The target was large ribosomal subunit protein uL29 from the unclassified candidate division NC10.

Target sequence: MKFDELKDLTAEELRQKATELQEDLFKLRLRQSTTQLENPMRIRQLRRDIARIRTAQRALADAGPGAPAKGAAQP

Starting nanobody, numbered sequentially along the chain: QVQLVESGGGLVQPGGRLRLSCAASGFTFRSYSLQWYRQSPGTERELVAAIDRILGTTDYGDSVKGRFTISRDNAKTTVYLEMNSLKPEDTATYYCSADNKDDEYWGRGTQVTVSS

Backbone model:
């Protein structure tokens, strides 16, 4: 999902996805010692996606209540 | 019972192309991130490509970026790896993997050999 598509999400949807990414990142970091695989690419991917969601959350908060996600038809 | 079954490997000349498939069953496929790993004898298994379950974003190892493409088809419960411009150093056993916060599953692998 591109950043532009994140603008179409509600505040609750962004919060849900951020939580899931953070849980996946936490699990990946805990598995490091048991899998013998270093996954710096996956860790970087998850951190990058979390940062993208936080940017969208700030943009939504700065626009105030009722501000449309980019794809929403709002007056 | 969970299964991940890779196919599409084989012998190909340098510069050639292959498409790997990994058919999944026994779990809710759309709720998992998918990856392709590869391993040559005497080396550590390395992550080649990933598609994430949350945002659907993709990422690639530096040595394959621009040549390989990962994709998923949730209706067929299958993950793919399109491999173009193949090189001898791409020779390896390729494994698919599926994970989320709770679970991690692995396929048995398919051999890809790039040789002139």
């Amino acid at each position: 999902m591109k950043f532009d598509e994140l603008k179409d999400l509600t505040a609750e949807e962004l919060r849900q996805k951020a939580t899931e990414l953070q849980e996946d990142l936490f699990k990946l970091r805990l598995r490091q010692s048991t899998t013998q695989l270093e996954n710096p690419m996956r860790i970087r991917q998850l951190r990058r996606d979390i940062a993208r969601i936080r940017t969208a959350q700030r943009a939504l908060a700065d626009a105030g209540p009722g501000a449309p996600a980019k794809g929403a038809a709002q007056p | 019972q969970v299964q991940l079954v890779e196919s599409g490997g084989g012998l190909v000349q340098p510069g050639g192309r292959l498409r790997l498939s990994c058919a999944a069953s026994g779990f809710t496929f759309r709720s998992y991130s998918l990856q392709w790993y590869r391993q040559s004898p005497g080396t550590e298994r390395e992550l080649v490509a990933a598609i994430d379950r949350i945002l659907g974003t993709t990422d690639y190892g530096d040595s394959v970026k621009g040549r390989f493409t990962i994709s998923r088809d949730n209706a067929k419960t299958t993950v793919y790896l399109e491999m173009n411009s193949l090189k001898p150093e791409d020779t390896a056993t390729y494994y698919c993997s599926a994970d989320n916060k709770d679970d991690e599953y692995w396929g048995r692998g398919t051999q890809v050999t790039v040789s002139s």

All structures and outcomes were computed, and none was tested experimentally.

Against the target, the Ala50Ile/Ile54Val candidate was predicted to perform better than the starting sequence. In CDR2, Ala50 had only grazed the target, whereas the larger Ile50 rested against target Arg42, a plausible source of the gain. Val54 kept the contacts of Ile54 with target Lys17, Glu20 and Leu21. Although binder Leu47 lost contact with Arg42 and binder Asp99 its salt bridge to target Arg31, this candidate became the parent sequence.

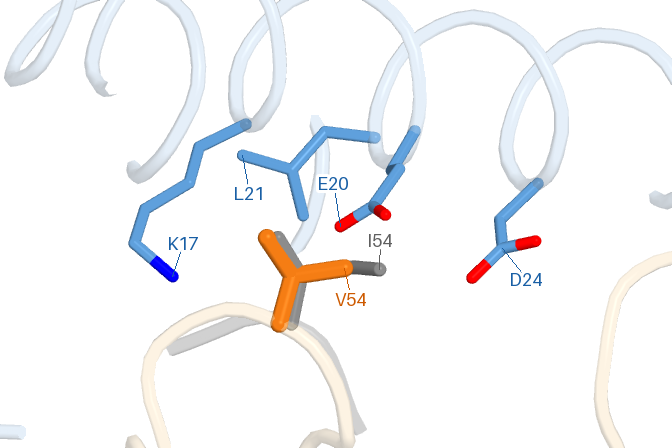
Ile54Val beside target Lys17, Glu20, Leu21 and Asp24, with the old side chain gray, the new one orange and target residues blue. Each close-up shows one of several predicted models, with close polar atoms joined by dashes; the text counts only contacts that most of the models share.

Of the parent sequence and the Arg53Val/Asp103Thr candidate, the better predicted binder was the parent, by far. Arg53 in CDR2 had formed a salt bridge with target Asp24, and Asp103 in CDR3 a backbone hydrogen bond with target Lys27. The candidate could not be placed reliably, perhaps because valine cannot pair with a carboxylate.

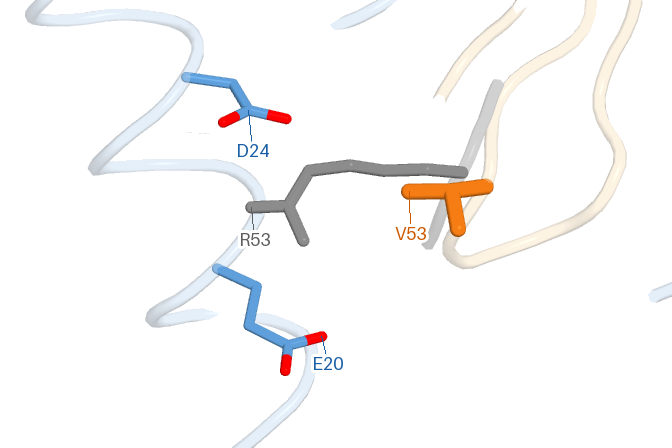
Arg53Val overlaid on the parent pose, near target Glu20 and Asp24.

The Ser33Thr/Leu55Ile candidate was expected to bind less tightly than the parent sequence. In CDR1, Thr33 replaced a hydrogen bond to target Arg42 with simple packing. In CDR2, Ile55 kept the backbone bond to target Met1 and the contact with Asp49, but exchanged Leu21 and Ile53 for Phe3, suggesting a poorer hydrophobic fit. Binder Asp52 also lost its salt bridge to Arg42, and binder Thr57 a hydrogen bond to target Gln45.

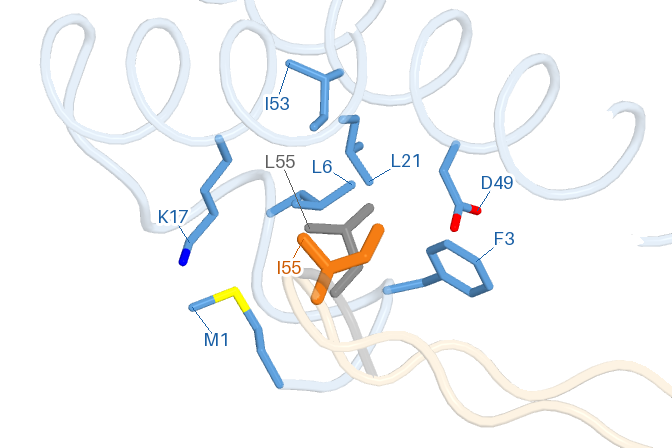
Leu55Ile among target Met1, Phe3, Leu21, Asp49 and Ile53.

The Ser33Arg/Asp52Tyr/Asp99Phe/Lys101Arg candidate was predicted to perform far worse than the parent sequence, and its position on the target was uncertain. Binder Ser33 and Asp52 had both engaged target Arg42, so the mutations removed an acidic partner and probably put a positive charge nearby. In CDR3, Asp99 had only brushed target Lys27, while Lys101 had contacted Glu23 and Asp24.

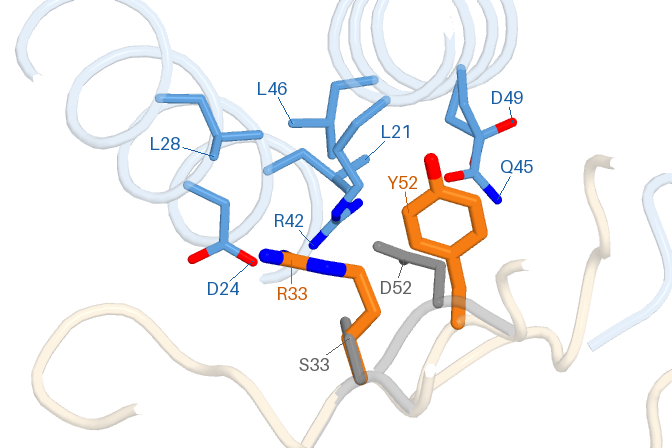
Asp52Tyr and Ser33Arg overlaid on the parent pose, near target Asp24, Arg42 and Asp49.

Between the parent sequence and the Asp52Ser/Leu55His/Lys101Trp/Glu104Tyr candidate, the predictions strongly favored the parent. No dependable complex emerged. The mutations removed the acids that had paired with target Arg42 and Arg31, made the hydrophobic position 55 more polar and added a bulky ring at 101; any of these could have contributed.

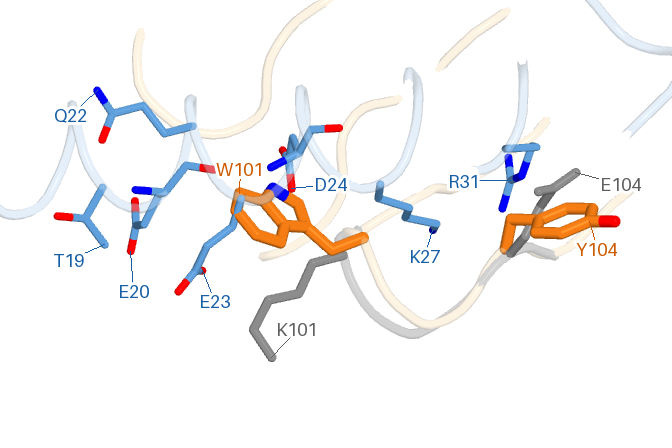
Lys101Trp and Glu104Tyr overlaid on the parent pose, near target Glu23, Asp24, Lys27 and Arg31.

The Asp102Lys/Glu104Gln candidate was expected to bind far less tightly than the parent sequence, and no binding geometry was established. In CDR3, Asp102 had lain at the edge of target Lys27, and Glu104 had formed a salt bridge with Arg31. Reversing one charge and neutralizing the other probably left the loop ill suited to this basic patch.

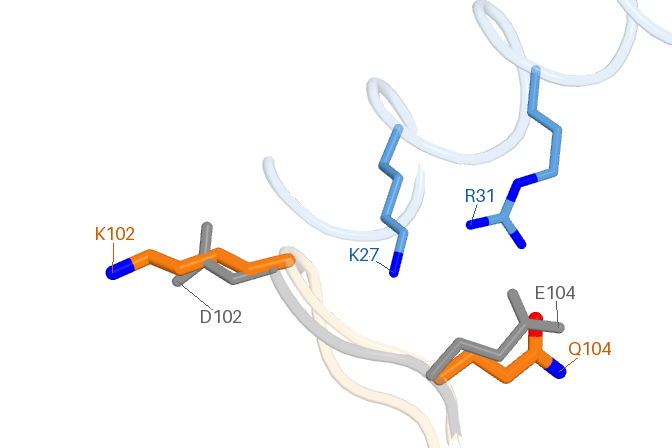
Glu104Gln and Asp102Lys overlaid on the parent pose, near target Lys27 and Arg31.

Against the target, the Arg53Asn/Leu55Val candidate was predicted to fare far worse than the parent sequence. Its placement was unreliable. Asparagine could not reproduce the salt bridge to target Asp24, and valine may have been too short to reach target Leu21 and Ile53 as leucine had.

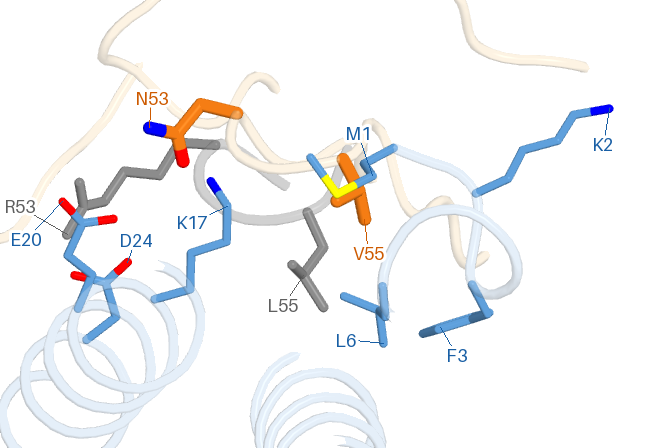
Leu55Val and Arg53Asn overlaid on the parent pose, near target Met1, Phe3, Lys17 and Asp24.

Of the parent sequence and the Val54Ile/Leu55Asp/Asp99His/Lys101Asn candidate, the parent was by far the better modelled binder. The candidate had no well-defined pose. Leu55Asp was one plausible cause, since it introduced a negative charge where leucine had met target Leu21, Ile53 and the acidic Asp49, but the other mutations could not be excluded.

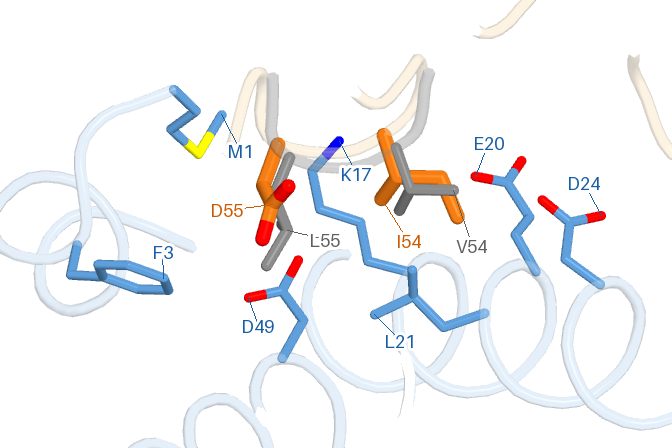
Leu55Asp and Val54Ile overlaid on the parent pose, near target Lys17, Glu20, Leu21 and Asp49.

The Asp52Pro/Leu55Phe candidate was expected to bind much more weakly than the parent sequence, and its orientation remained unresolved. Proline removed the charge that had paired with target Arg42 and may have distorted CDR2, while phenylalanine required more room than leucine near target Leu21 and Ile53.

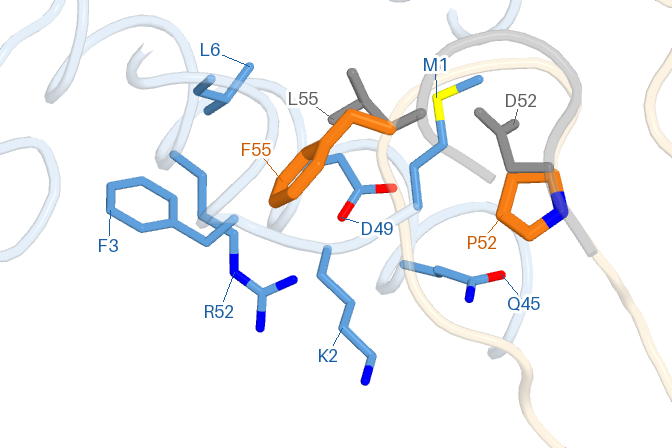
Leu55Phe and Asp52Pro with target Met1, Phe3, Gln45, Asp49 and Arg52.

The Gly56Phe/Lys101Leu candidate was predicted to outperform the parent sequence. Phe56 in CDR2, like glycine, only skimmed target Met1. Lys101 had touched target Glu23 and made a backbone hydrogen bond to Asp24, whereas Leu101 nestled against Asp24, Lys27 and Leu28. This suggested that a nonpolar side chain suited that helix face, although the mutation was not tested alone. Binder Ile50, Leu55 and Asp59 gained contacts with target Met41, Lys17 and Arg44, respectively, while binder Ser33 and Asp52 lost their bonds to Arg42. The candidate became the parent sequence.

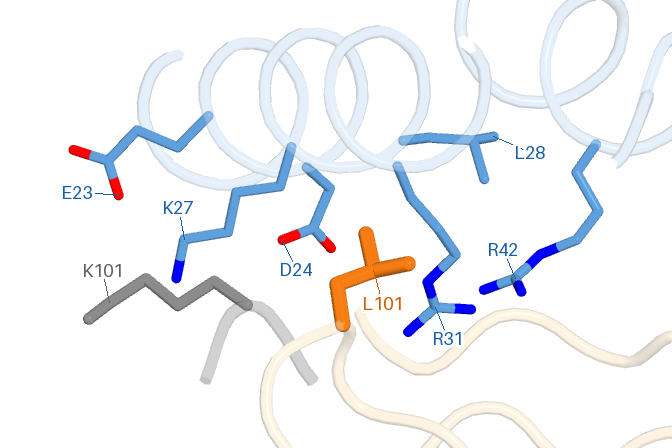
Lys101Leu beside target Glu23, Asp24, Lys27 and Leu28.

Between this parent sequence and the Val54Ile/Leu101Asp candidate, the parent was the better predicted binder by a wide margin. No credible complex was obtained. Ile54 had been accommodated in the starting design, so the likelier cause was Asp101, which replaced the packing against target Leu28 with a negative charge near Asp24.

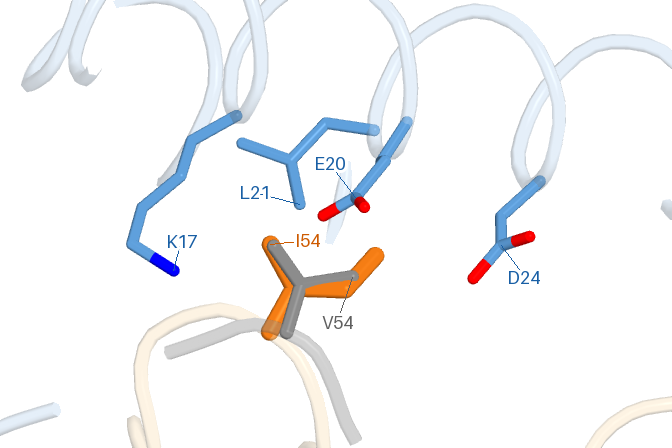
Val54Ile beside target Lys17, Glu20, Leu21 and Asp24.

The Thr57Ile/Leu101Ile candidate was expected to bind far less tightly than the parent sequence and could not be positioned with confidence. Thr57 in CDR2 had hydrogen-bonded to target Gln45 and Asp49, and isoleucine lacks its hydroxyl. Branching closer to the backbone at 101 may also have spoiled the fit against target Leu28.

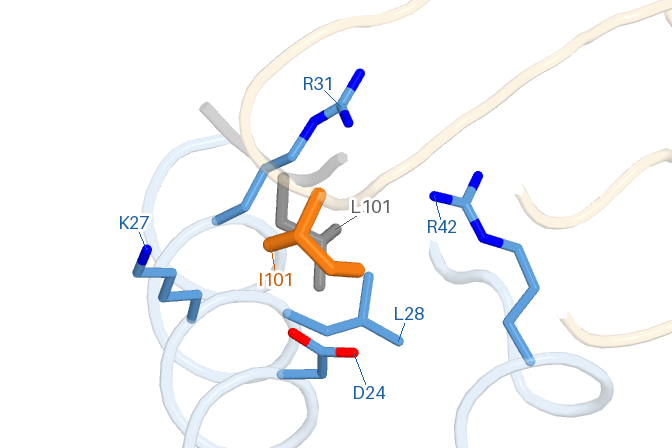
Leu101Ile near target Asp24, Lys27, Leu28 and Arg31.

Against the target, the Gln35Asp/Leu55Phe candidate was predicted to perform far worse than the parent sequence. Asp35 in CDR1 turned a marginal contact with target Arg42 into a salt bridge. Phe55 retained target Lys17, Leu21 and Ile53 and reached Leu6, but lost Asp49 and the backbone bond to Met1. Binder Thr57 shifted its packing from Asp49 to Gln45. The ring may have displaced CDR2, at a cost the new salt bridge did not offset.

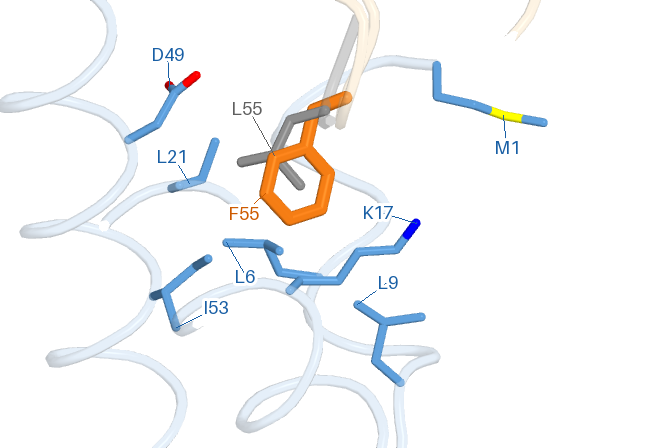
Leu55Phe among target Met1, Leu6, Lys17, Leu21, Asp49 and Ile53.

Of the parent sequence and the Phe56Met/Thr57Ile candidate, the predictions favored the parent by far. Met56 gained a backbone hydrogen bond with target Met1. Ile57 kept the backbone bond to target Gln45 but lost the side-chain bonds to Gln45 and Asp49, lying against Arg52 instead. This again pointed to a role for the threonine hydroxyl.

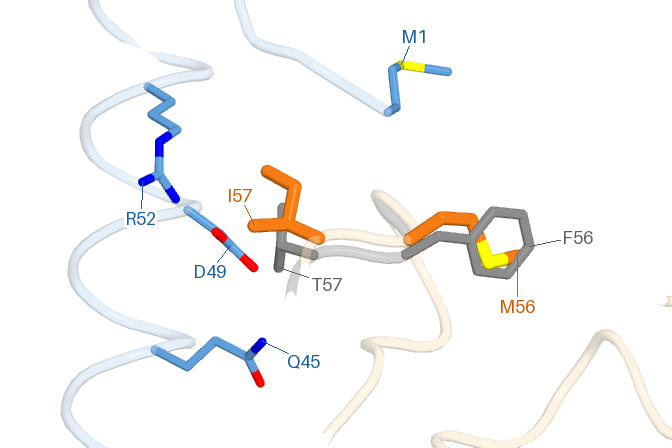
Thr57Ile and Phe56Met with target Met1, Gln45, Asp49 and Arg52.

The Ser31Tyr/Asp52Asn/Phe56Gly/Thr58Ile candidate was expected to bind more tightly than the parent sequence. Position 31 in CDR1 made no persistent contact, and positions 56 and 58 remained peripheral. Asp52, already without its salt bridge, had sat near the like-charged target Asp49. Neutral Asn52 lightly touched target Leu21, Gln45, Leu46 and Asp49, plausibly relieving repulsion with little change in shape. Binder Thr57 and Asp59 gained contacts with Gln45, although Asp59 lost those with Met41 and Arg44. The candidate became the parent sequence, with no mutation individually shown to be responsible.

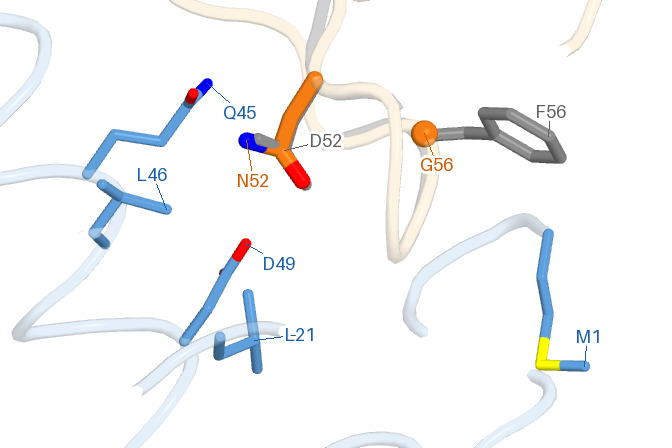
Asp52Asn and Phe56Gly with target Met1, Leu21, Gln45, Leu46 and Asp49.

The Val54Asp/Thr57Tyr candidate was predicted to fall far below the parent sequence, and its binding mode was uncertain. Aspartate introduced a charge where valine had lain against target Lys17, Leu21 and the acidic Glu20. Tyrosine kept a hydroxyl, but probably held it too far out to bond with target Asp49 as threonine had.

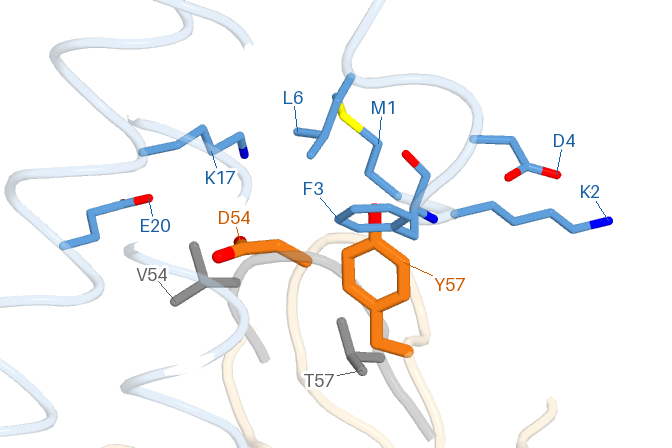
Thr57Tyr and Val54Asp overlaid on the parent pose, near target Met1, Phe3, Lys17 and Glu20.

Between the parent sequence and the Val54Leu/Asp59Lys/Leu101Tyr/Asp102Pro candidate, the parent was much the better predicted binder. No trustworthy pose was found. Binder Asp59 and Asp102 had formed salt bridges with target Arg48 and Lys27, respectively, which neither lysine nor proline could replace. The larger side chains at 54 and 101 may also have crowded the interface.

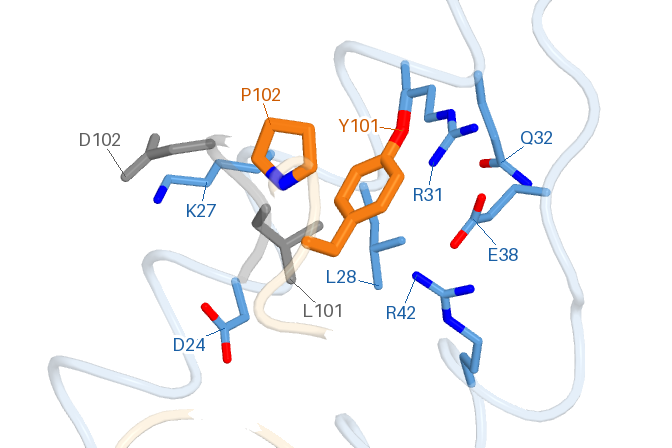
Leu101Tyr and Asp102Pro near target Asp24, Lys27, Leu28 and Arg31.

The best design overall carried Ser31Tyr, Ala50Ile, Asp52Asn, Ile54Val, Thr58Ile and Lys101Leu. It had a confidently modelled interface and was predicted to bind far better than the starting sequence.

Final sequence: QVQLVESGGGLVQPGGRLRLSCAASGFTFRYYSLQWYRQSPGTERELVAIINRVLGTIDYGDSVKGRFTISRDNAKTTVYLEMNSLKPEDTATYYCSADNLDDEYWGRGTQVTVSS

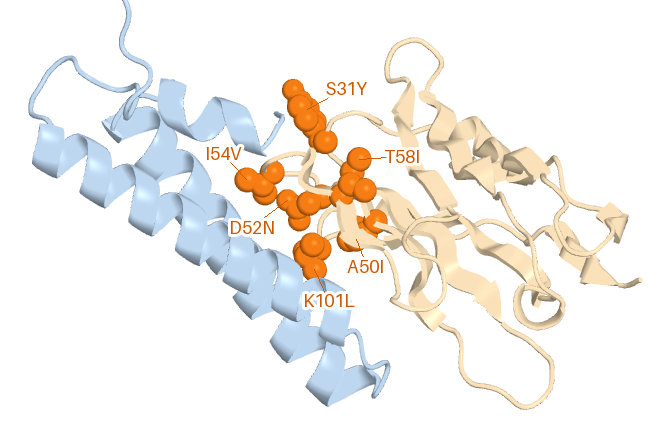
The final complex, with the target pale blue, the binder pale orange and side chains differing from the start as orange spheres.

Because mutations were always combined, preferences at single positions remained inferences. The predictions favored aliphatic binder side chains against the target helices: Leu47 and Ile50 at Met41 and Arg42, Val54 and Leu55 around Leu21, and Leu101 at Lys27 and Leu28. They also favored a small hydroxyl side chain, Thr57, at target Gln45 and Asp49, with neutral Asn52 nearby. Charges were complementary, with binder Arg53 facing target Asp24, Asp59 facing Arg48, Asp102 facing Lys27, and Asp99 and Glu104 facing Arg31. The predictions argued against removing these charge pairs, placing acids at 54, 55 or 101, or replacing Leu55 or Thr57, even with residues of similar size.